# Nanobody replacements at a helical face of ribosomal protein bS20

The binder covered a largely helical surface of small ribosomal subunit protein bS20 from the FCB group, where several glutamates lay among small, hydrophobic and basic residues. The binder was a 125-residue nanobody, numbered sequentially along its chain rather than by an antibody scheme.

Target: MPKLSSSKKRLRQAGKAAERNKPVRTRFRSTLKQVRSAGSKEEALGLLSEANAVIDRTARKGVIHVRTAARYKSRLAKHVAAMS

Starting nanobody: QVQLVESGGGVVQTGDSLMLSCTVSGHNISDSAAGWFRQTPRKQREFVAAISALGLGTIYGNSVKGRFTVSRDNAKNMVYLRMNSLKPEDTAVYFCAVSRPGLGISINPERYAYWGQGTQVTVSS

Here is the predicted structure of the unmutated complex.
């Protein structure tokens, strides 16, 4: 069983990880929003390559699972294909 | 204090090429979309080109597609517009614009927070 000092260390390490991941999550969420809220299909298509790169980088940093990344890329492509 | 300074404008002949540069100071553009707009005295500001923060996405106005190329160098904090096969209709003041961080490319000038003072491009017949 972990001792009190081990529990305190784990809490501090979790706090540091959350701070490091916050900008990565923000960029990830912003990128999804950029594609989904694009004003036209042309703007959305122009963003897909960059969005895919951001999604993949987010997975490489361990912020999301690789299967989650694949799902988001597929959903974004379908979203843009369905735009008028 | 954020400043954008366009350079590379001038007087050229129909069919010539020209390269515009936009130097940005006081703001790191690596998380920002960038765009080029142009204006003649008779018309509202016309969208020319935009490029996403990582440079992987671009869009162009219909009148310049296939002739103009927007690019960026985030390490130098610069944005570029290469203009080929110039026509008299391309005569305008060209403005560089940059978004706040985290925004995507847009044809709408209201989506860009920072603007340069412009550089004149004049294309003679």
């Amino acid at each position: 069983m972990p001792k009190l000092s081990s529990s305190k260390k784990r809490l501090r390490q979790a706090g540091k990880a959350a701070e490091r991941n916050k900008p990565v999550r923000t960029r990830f969420r912003s990128t999804l929003k950029q594609v989904r809220s694009a004003g036209s299909k042309e703007e959305a298509l122009g963003l897909l390559s960059e969005a895919n790169a951001v999604i993949d980088r987010t997975a490489r940093k361990g912020v999301i699972h690789v299967r989650t990344a694949a799902r988001y890329k597929s959903r974004l492509a379908k979203h843009v294909a369905a735009m008028s | 204090q954020v400043q954008l300074v366009e350079s590379g404008g001038g007087v050229v002949q129909t069919g010539d090429s020209l390269m515009l540069s936009c130097t940005v100071s006081g703001h790191n553009i690596s998380d920002s979309a960038a765009g080029w707009f142009r204006q003649t005295p008779r018309k509202q500001r016309e969208f020319v080109a935009a490029i996403s923060a990582l440079g992987l996405g671009t869009i162009y106005g219909n009148s310049v597609k296939g002739r103009f190329t927007v690019s960026r160098d985030n390490a130098k904090n610069m944005v570029y517009l290469r203009m080929n096969s110039l026509k008299p209709e391309d005569t305008a003041v060209y403005f560089c614009a940059v978004s706040r961080p985290g925004l995507g490319i847009s044809i709408n000038p209201e989506r860009y927070a920072y603007w340069g003072q412009g550089t004149q491009v004049t294309v003679s017949s």

All structures and outcomes were computed, and none was confirmed by experiment. Each variant was built on and compared with the reference, the best design up to that point. Residues belong to the nanobody unless assigned to the target.

## D31W and I105W

D31 in CDR1 formed a salt bridge with target R27, and I105 in CDR3 lay against target G46 and L47. With both replaced by tryptophan, predicted binding suffered greatly. No reliable complex emerged; the lost charge pair, the added bulk or both may have been responsible.

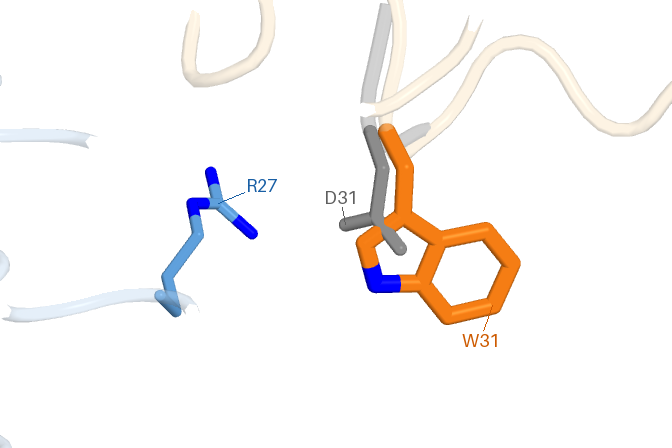
D31W near target R27, overlaid on the reference pose, with the old side chain gray, the new one orange and target residues blue. Each close-up shows one of several predicted models, with close polar atoms joined by dashes; the description keeps to bonds found in a majority of the models.

## L56D and I59P

In CDR2, L56 touched target S49 and E50, and I59 touched target E42 and E43. With aspartate and proline in place, the nanobody was predicted to bind far worse. Its placement became uncertain. Aspartate could have repelled target E50, and proline could have distorted the backbone.

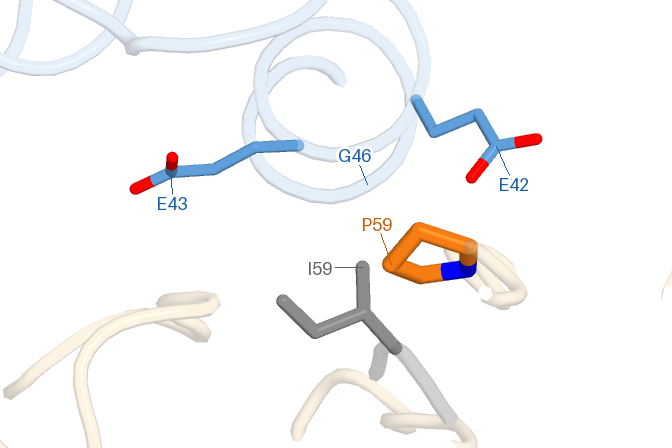
I59P with target E42, E43 and G46.

## L56A

Alanine alone replaced L56, the neighbor of target S49 and E50. Introducing it left modelled binding about the same, and the reference was retained. A56 still touched target S49, but G55 lost its hydrogen bond to target E50. New contacts may have compensated: S52 with target E50, L54 with target A53, and the G104 backbone with target Q34.

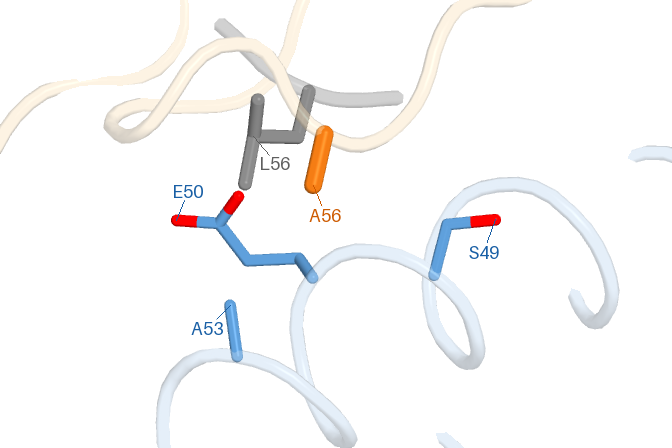
L56A with target S49, E50 and A53.

## S52R and L103T

S52 in CDR2 hydrogen-bonded to target E50, while L103 in CDR3 only grazed target Q34. The prediction for arginine and threonine here was a severe impairment. The model found no convincing pose. Although arginine complements glutamate in charge, it may have been too long for this site.

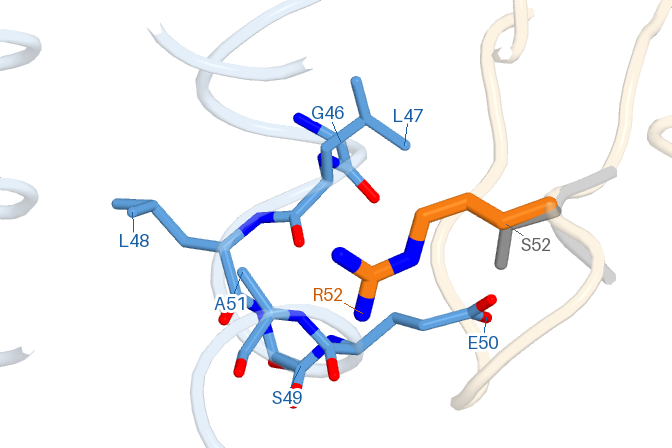
S52R overlaid on the reference pose, with target G46 through A51.

## I59H

Histidine replaced I59, which rested on target E42 and E43. All told, the variant was predicted to bind much more weakly. It could not be placed with confidence, suggesting that a polar ring substituted poorly for aliphatic packing.

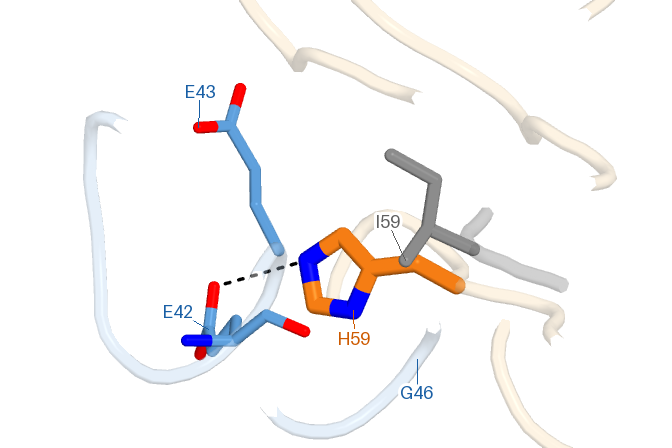
I59H with target E42, E43 and G46.

## L56K and L103S

Lysine replaced L56, beside target S49 and E50, and serine replaced L103, at the fringe of target Q34. Predicted binding suffered. K56 kept those contacts and reached target A53 without forming a salt bridge, and S103 remained peripheral. The G55 hydrogen bond to target E50 disappeared, but L56A had tolerated that loss, so the contacts did not explain the decline.

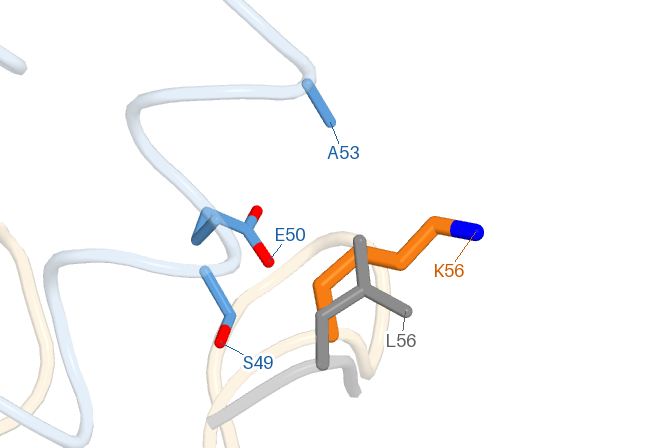
L56K with target S49, E50 and A53.

## S52T

Threonine replaced S52, a hydrogen-bond partner of target E50. With it in place, the nanobody was predicted to bind better, and this variant became the reference. T52 kept the bond and also packed against target L47 and E50, while the backbone of nanobody S30 gained a hydrogen bond to target R27. The extra methyl group probably filled a small space without displacing the hydroxyl.

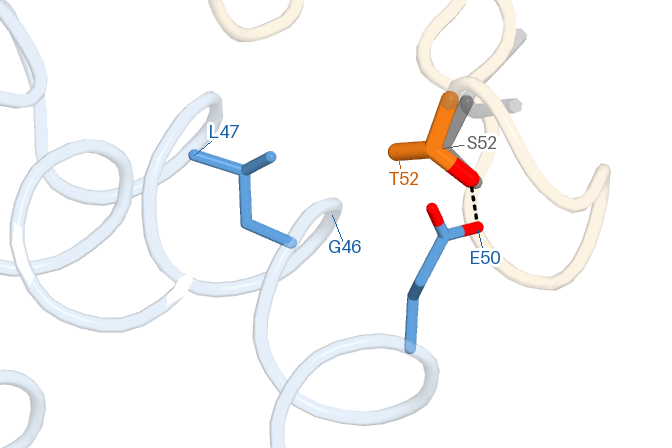
S52T with target G46, L47 and E50.

## T52N and G102A

T52 touched target L47 and bonded to target E50, and the backbone of G102 in CDR3 bonded to target Q34. Introducing asparagine and alanine sharply lowered predicted binding. No dependable pose remained. Asparagine lacks threonine's methyl and hydroxyl, while alanine may have restricted a backbone that needed glycine's freedom.

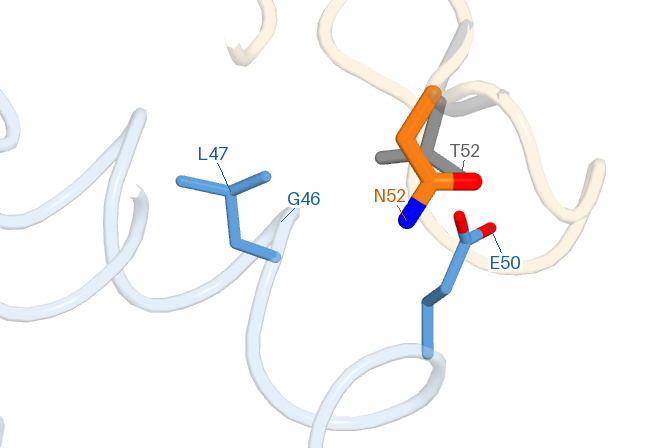
T52N overlaid on the reference pose, with target G46, L47 and E50.

## A53I and L54I

Nanobody A53 and L54, in CDR2, both made backbone hydrogen bonds to target E50, and L54 also packed against target R27 and E50. Isoleucine at both gave a large predicted impairment. The bonds to target E50 survived, but neither position 54 nor nanobody S30 still engaged target R27. Branching close to the backbone may have disturbed the loop's fit.

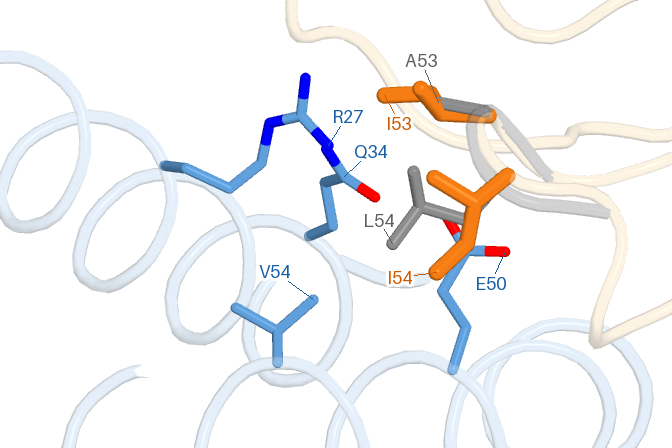
A53I and L54I with target R27, Q34, E50 and V54.

## T52K and I105E

T52 contacted target L47 and E50, and I105 covered target G46 and L47. The variant with lysine and glutamate was expected to bind much more weakly. Its orientation on the target was unresolved, plausibly because both replacements brought charge against the nonpolar target L47.

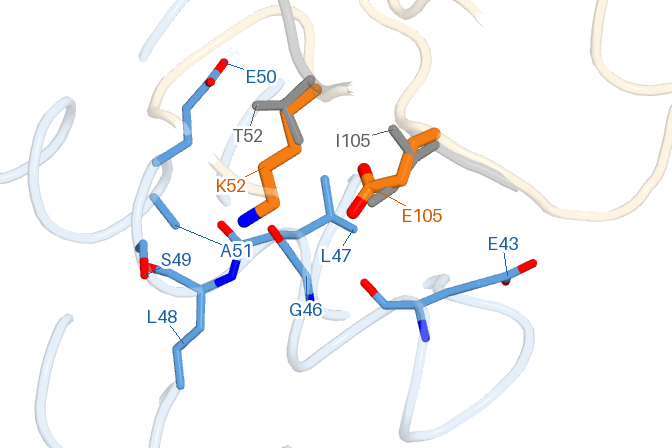
T52K and I105E overlaid on the reference pose, with target E43 and G46 through A51.

## A53P and L56A

In the reference, nanobody A53 and L56 both made backbone hydrogen bonds to target E50, which L56 also packed against. With proline and alanine, modelled binding suffered heavily. A56 kept its bond, but those from P53 and G55 were absent, as were the contacts of T52 with target L47 and nanobody S30 with target R27. Proline has no amide hydrogen to donate and was the likelier cause, since L56A had been neutral in the starting design.

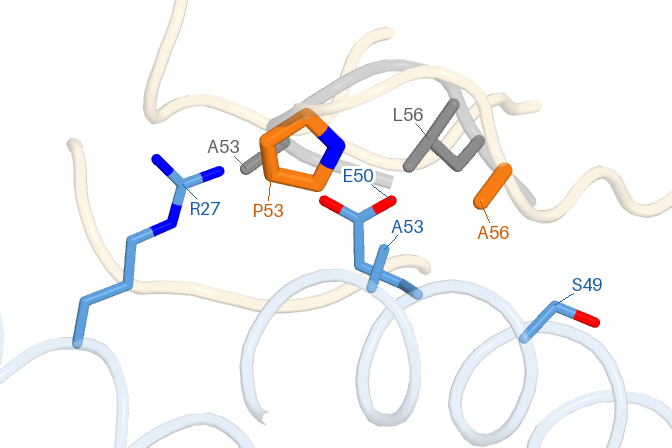
A53P and L56A with target R27, S49, E50 and A53.

## G55L

Leucine replaced G55, another CDR2 residue whose backbone bonded to target E50. Predicted binding was far worse. No credible complex was obtained, suggesting that the loop needed either glycine's flexibility or the space it left.

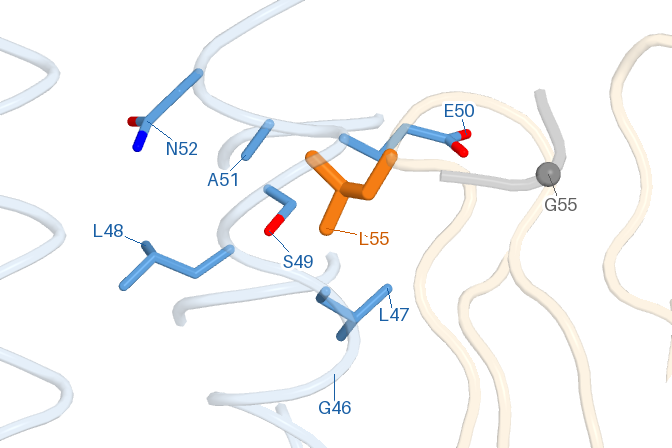
G55L overlaid on the reference pose, with target G46 through N52.

## I59R and L103I

I59 lay against target E42, and L103 brushed target Q34. Introducing arginine and isoleucine greatly lowered computed binding. R59 formed a salt bridge with target E43, and I103 skimmed target S30. However, T52 lost target L47, and nanobody S30 and L54 lost target R27. The new charge pair may have come at the expense of the wider fit.

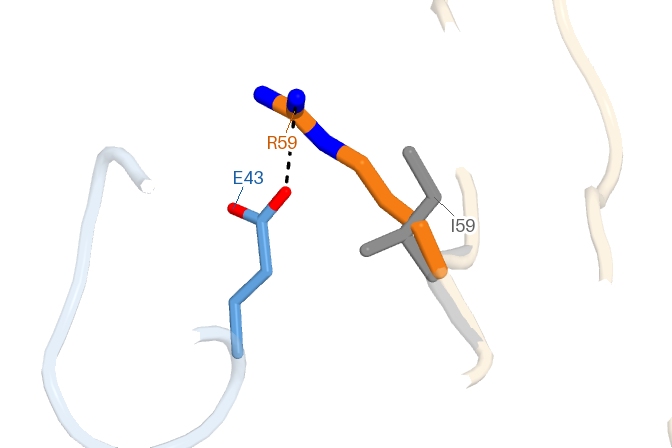
I59R with target E43, with the reference nanobody overlaid on the variant's pose.

## I105Y and I107F

In CDR3, I105 covered target G46 and L47, and the I107 backbone bonded to target E43. Tyrosine and phenylalanine gave a predicted improvement, and both were carried forward. Y105 extended its packing to target E43 and hydrogen-bonded to the backbone of target L47. F107 kept the backbone bond and added packing on target E42 and E43. The rings probably covered more of the helix, though their separate contributions were unknown.

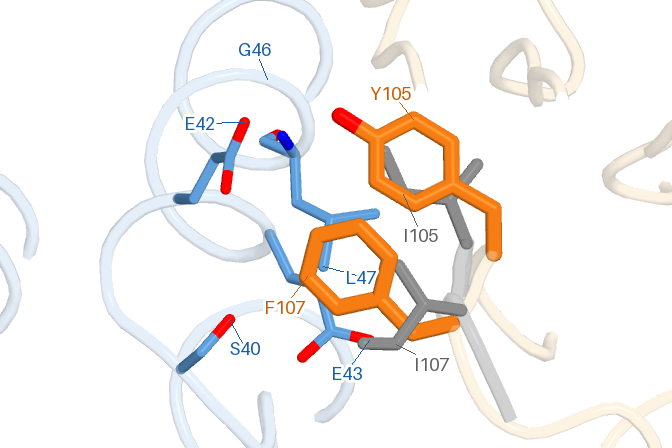
I105Y and I107F with target S40, E42, E43, G46 and L47.

## L56Y and I59L

L56 packed against and bonded to target E50, while I59 touched target E42 and E43. With tyrosine and leucine, the variant was predicted to bind more strongly and became the reference. Y56 retained both interactions and spread onto target S49 and A53, whereas L59 made the same contacts as isoleucine. Broader coverage by the ring was a plausible reason, but neither replacement was tested alone.

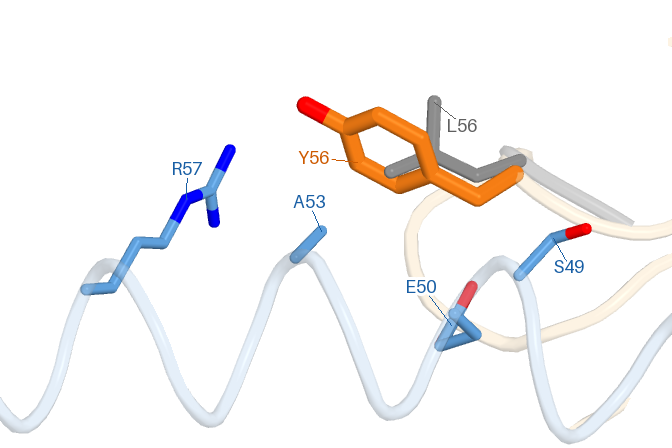
L56Y with target S49, E50, A53 and R57.

## L59R

Arginine replaced L59, which rested on target E42 and E43. Predicted binding suffered badly. R59 hardly reached either glutamate and formed no salt bridge, so it apparently gave up packing for nothing in return.

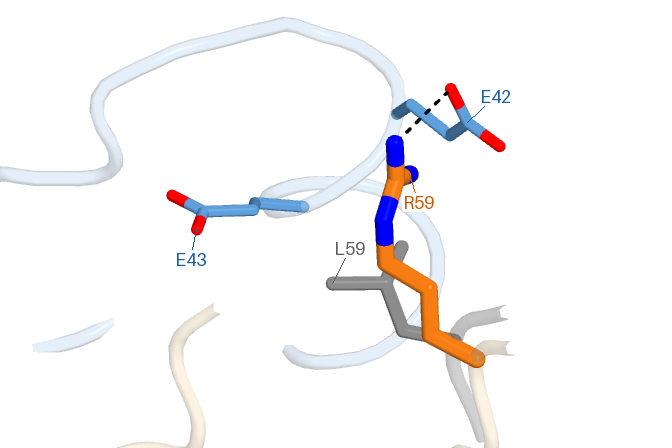
L59R with target E42 and E43.

## L54I and L59W

L54 spanned target R27 and E50, and L59 lay on target E42 and E43. With isoleucine and tryptophan in place, the nanobody was expected to bind far worse. The model settled on no trustworthy arrangement. Altered branching at 54 or excess bulk at 59 could each have spoiled the fit.

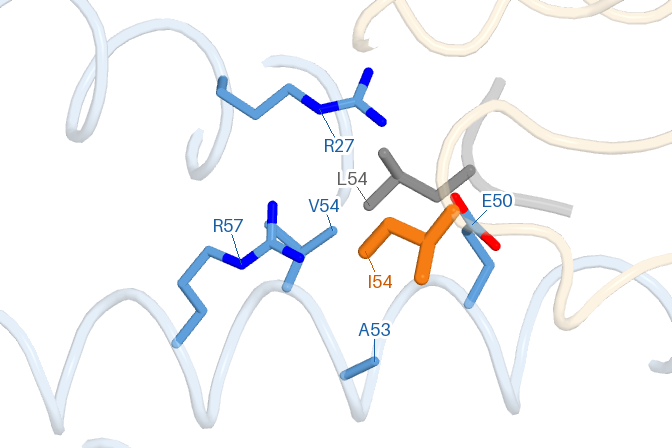
L54I with target R27, E50, A53, V54 and R57.

## L54K and G102A

L54 packed against target R27 and E50, and the G102 backbone bonded to target Q34. Introducing lysine and alanine steeply lowered predicted binding. K54 kept its contacts but brought positive charge close to target R27, and A102 lost the bond to target Q34. Nanobody S30 also lost its bond to target R27, and L59 its contact with target E43. Repulsion and the lost bonds may both have contributed.

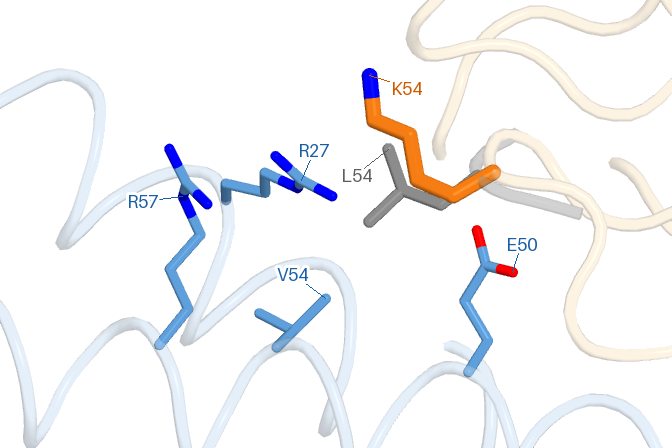
L54K with target R27, E50, V54 and R57.

## The final design and the target's preferences

The best design carried S52T, L56Y, I59L, I105Y and I107F. It had a confidently modelled interface and was predicted to bind far better than the starting nanobody.

Final nanobody: QVQLVESGGGVVQTGDSLMLSCTVSGHNISDSAAGWFRQTPRKQREFVAAITALGYGTLYGNSVKGRFTVSRDNAKNMVYLRMNSLKPEDTAVYFCAVSRPGLGYSFNPERYAYWGQGTQVTVSS

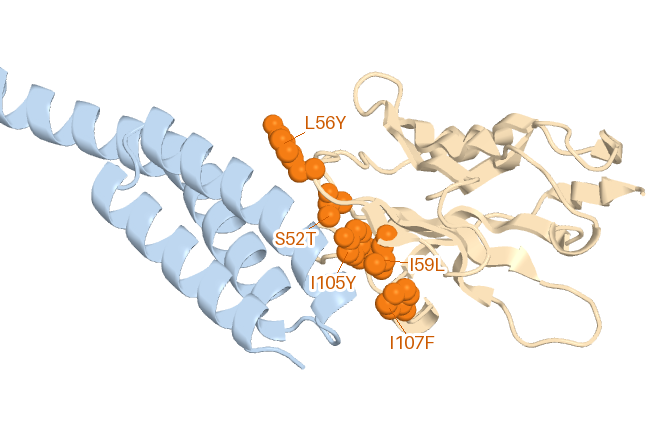
The final complex, with the target pale blue, the nanobody pale orange and the replaced side chains as orange spheres.

The predictions favored a CDR2 that held target E50 through the backbone of residues 53 to 56 and the hydroxyl of T52, whose small side chain also reached target L47. They favored alanine at 53, leucine at 54 and glycine at 55. The best design used aromatic rings at 56, 105 and 107 to cover the helix from target E42 to A53, with a medium aliphatic residue at 59. Around this core, D31 paired with target R27, framework K65 paired with target E42, S106 bonded to target E43, and the G102 backbone bonded to target Q34.

The clearest predicted liabilities were leucine at 55 and histidine or arginine at 59. Proline in CDR2, larger polar residues at 52, isoleucine or lysine at 54, alanine at 102, and tryptophan or glutamate at 105 also accompanied losses, though only in paired replacements. Despite the target's glutamates, every variant that introduced lysine or arginine fared worse: the predictions favored close, uncharged packing that preserved the backbone hydrogen bonds.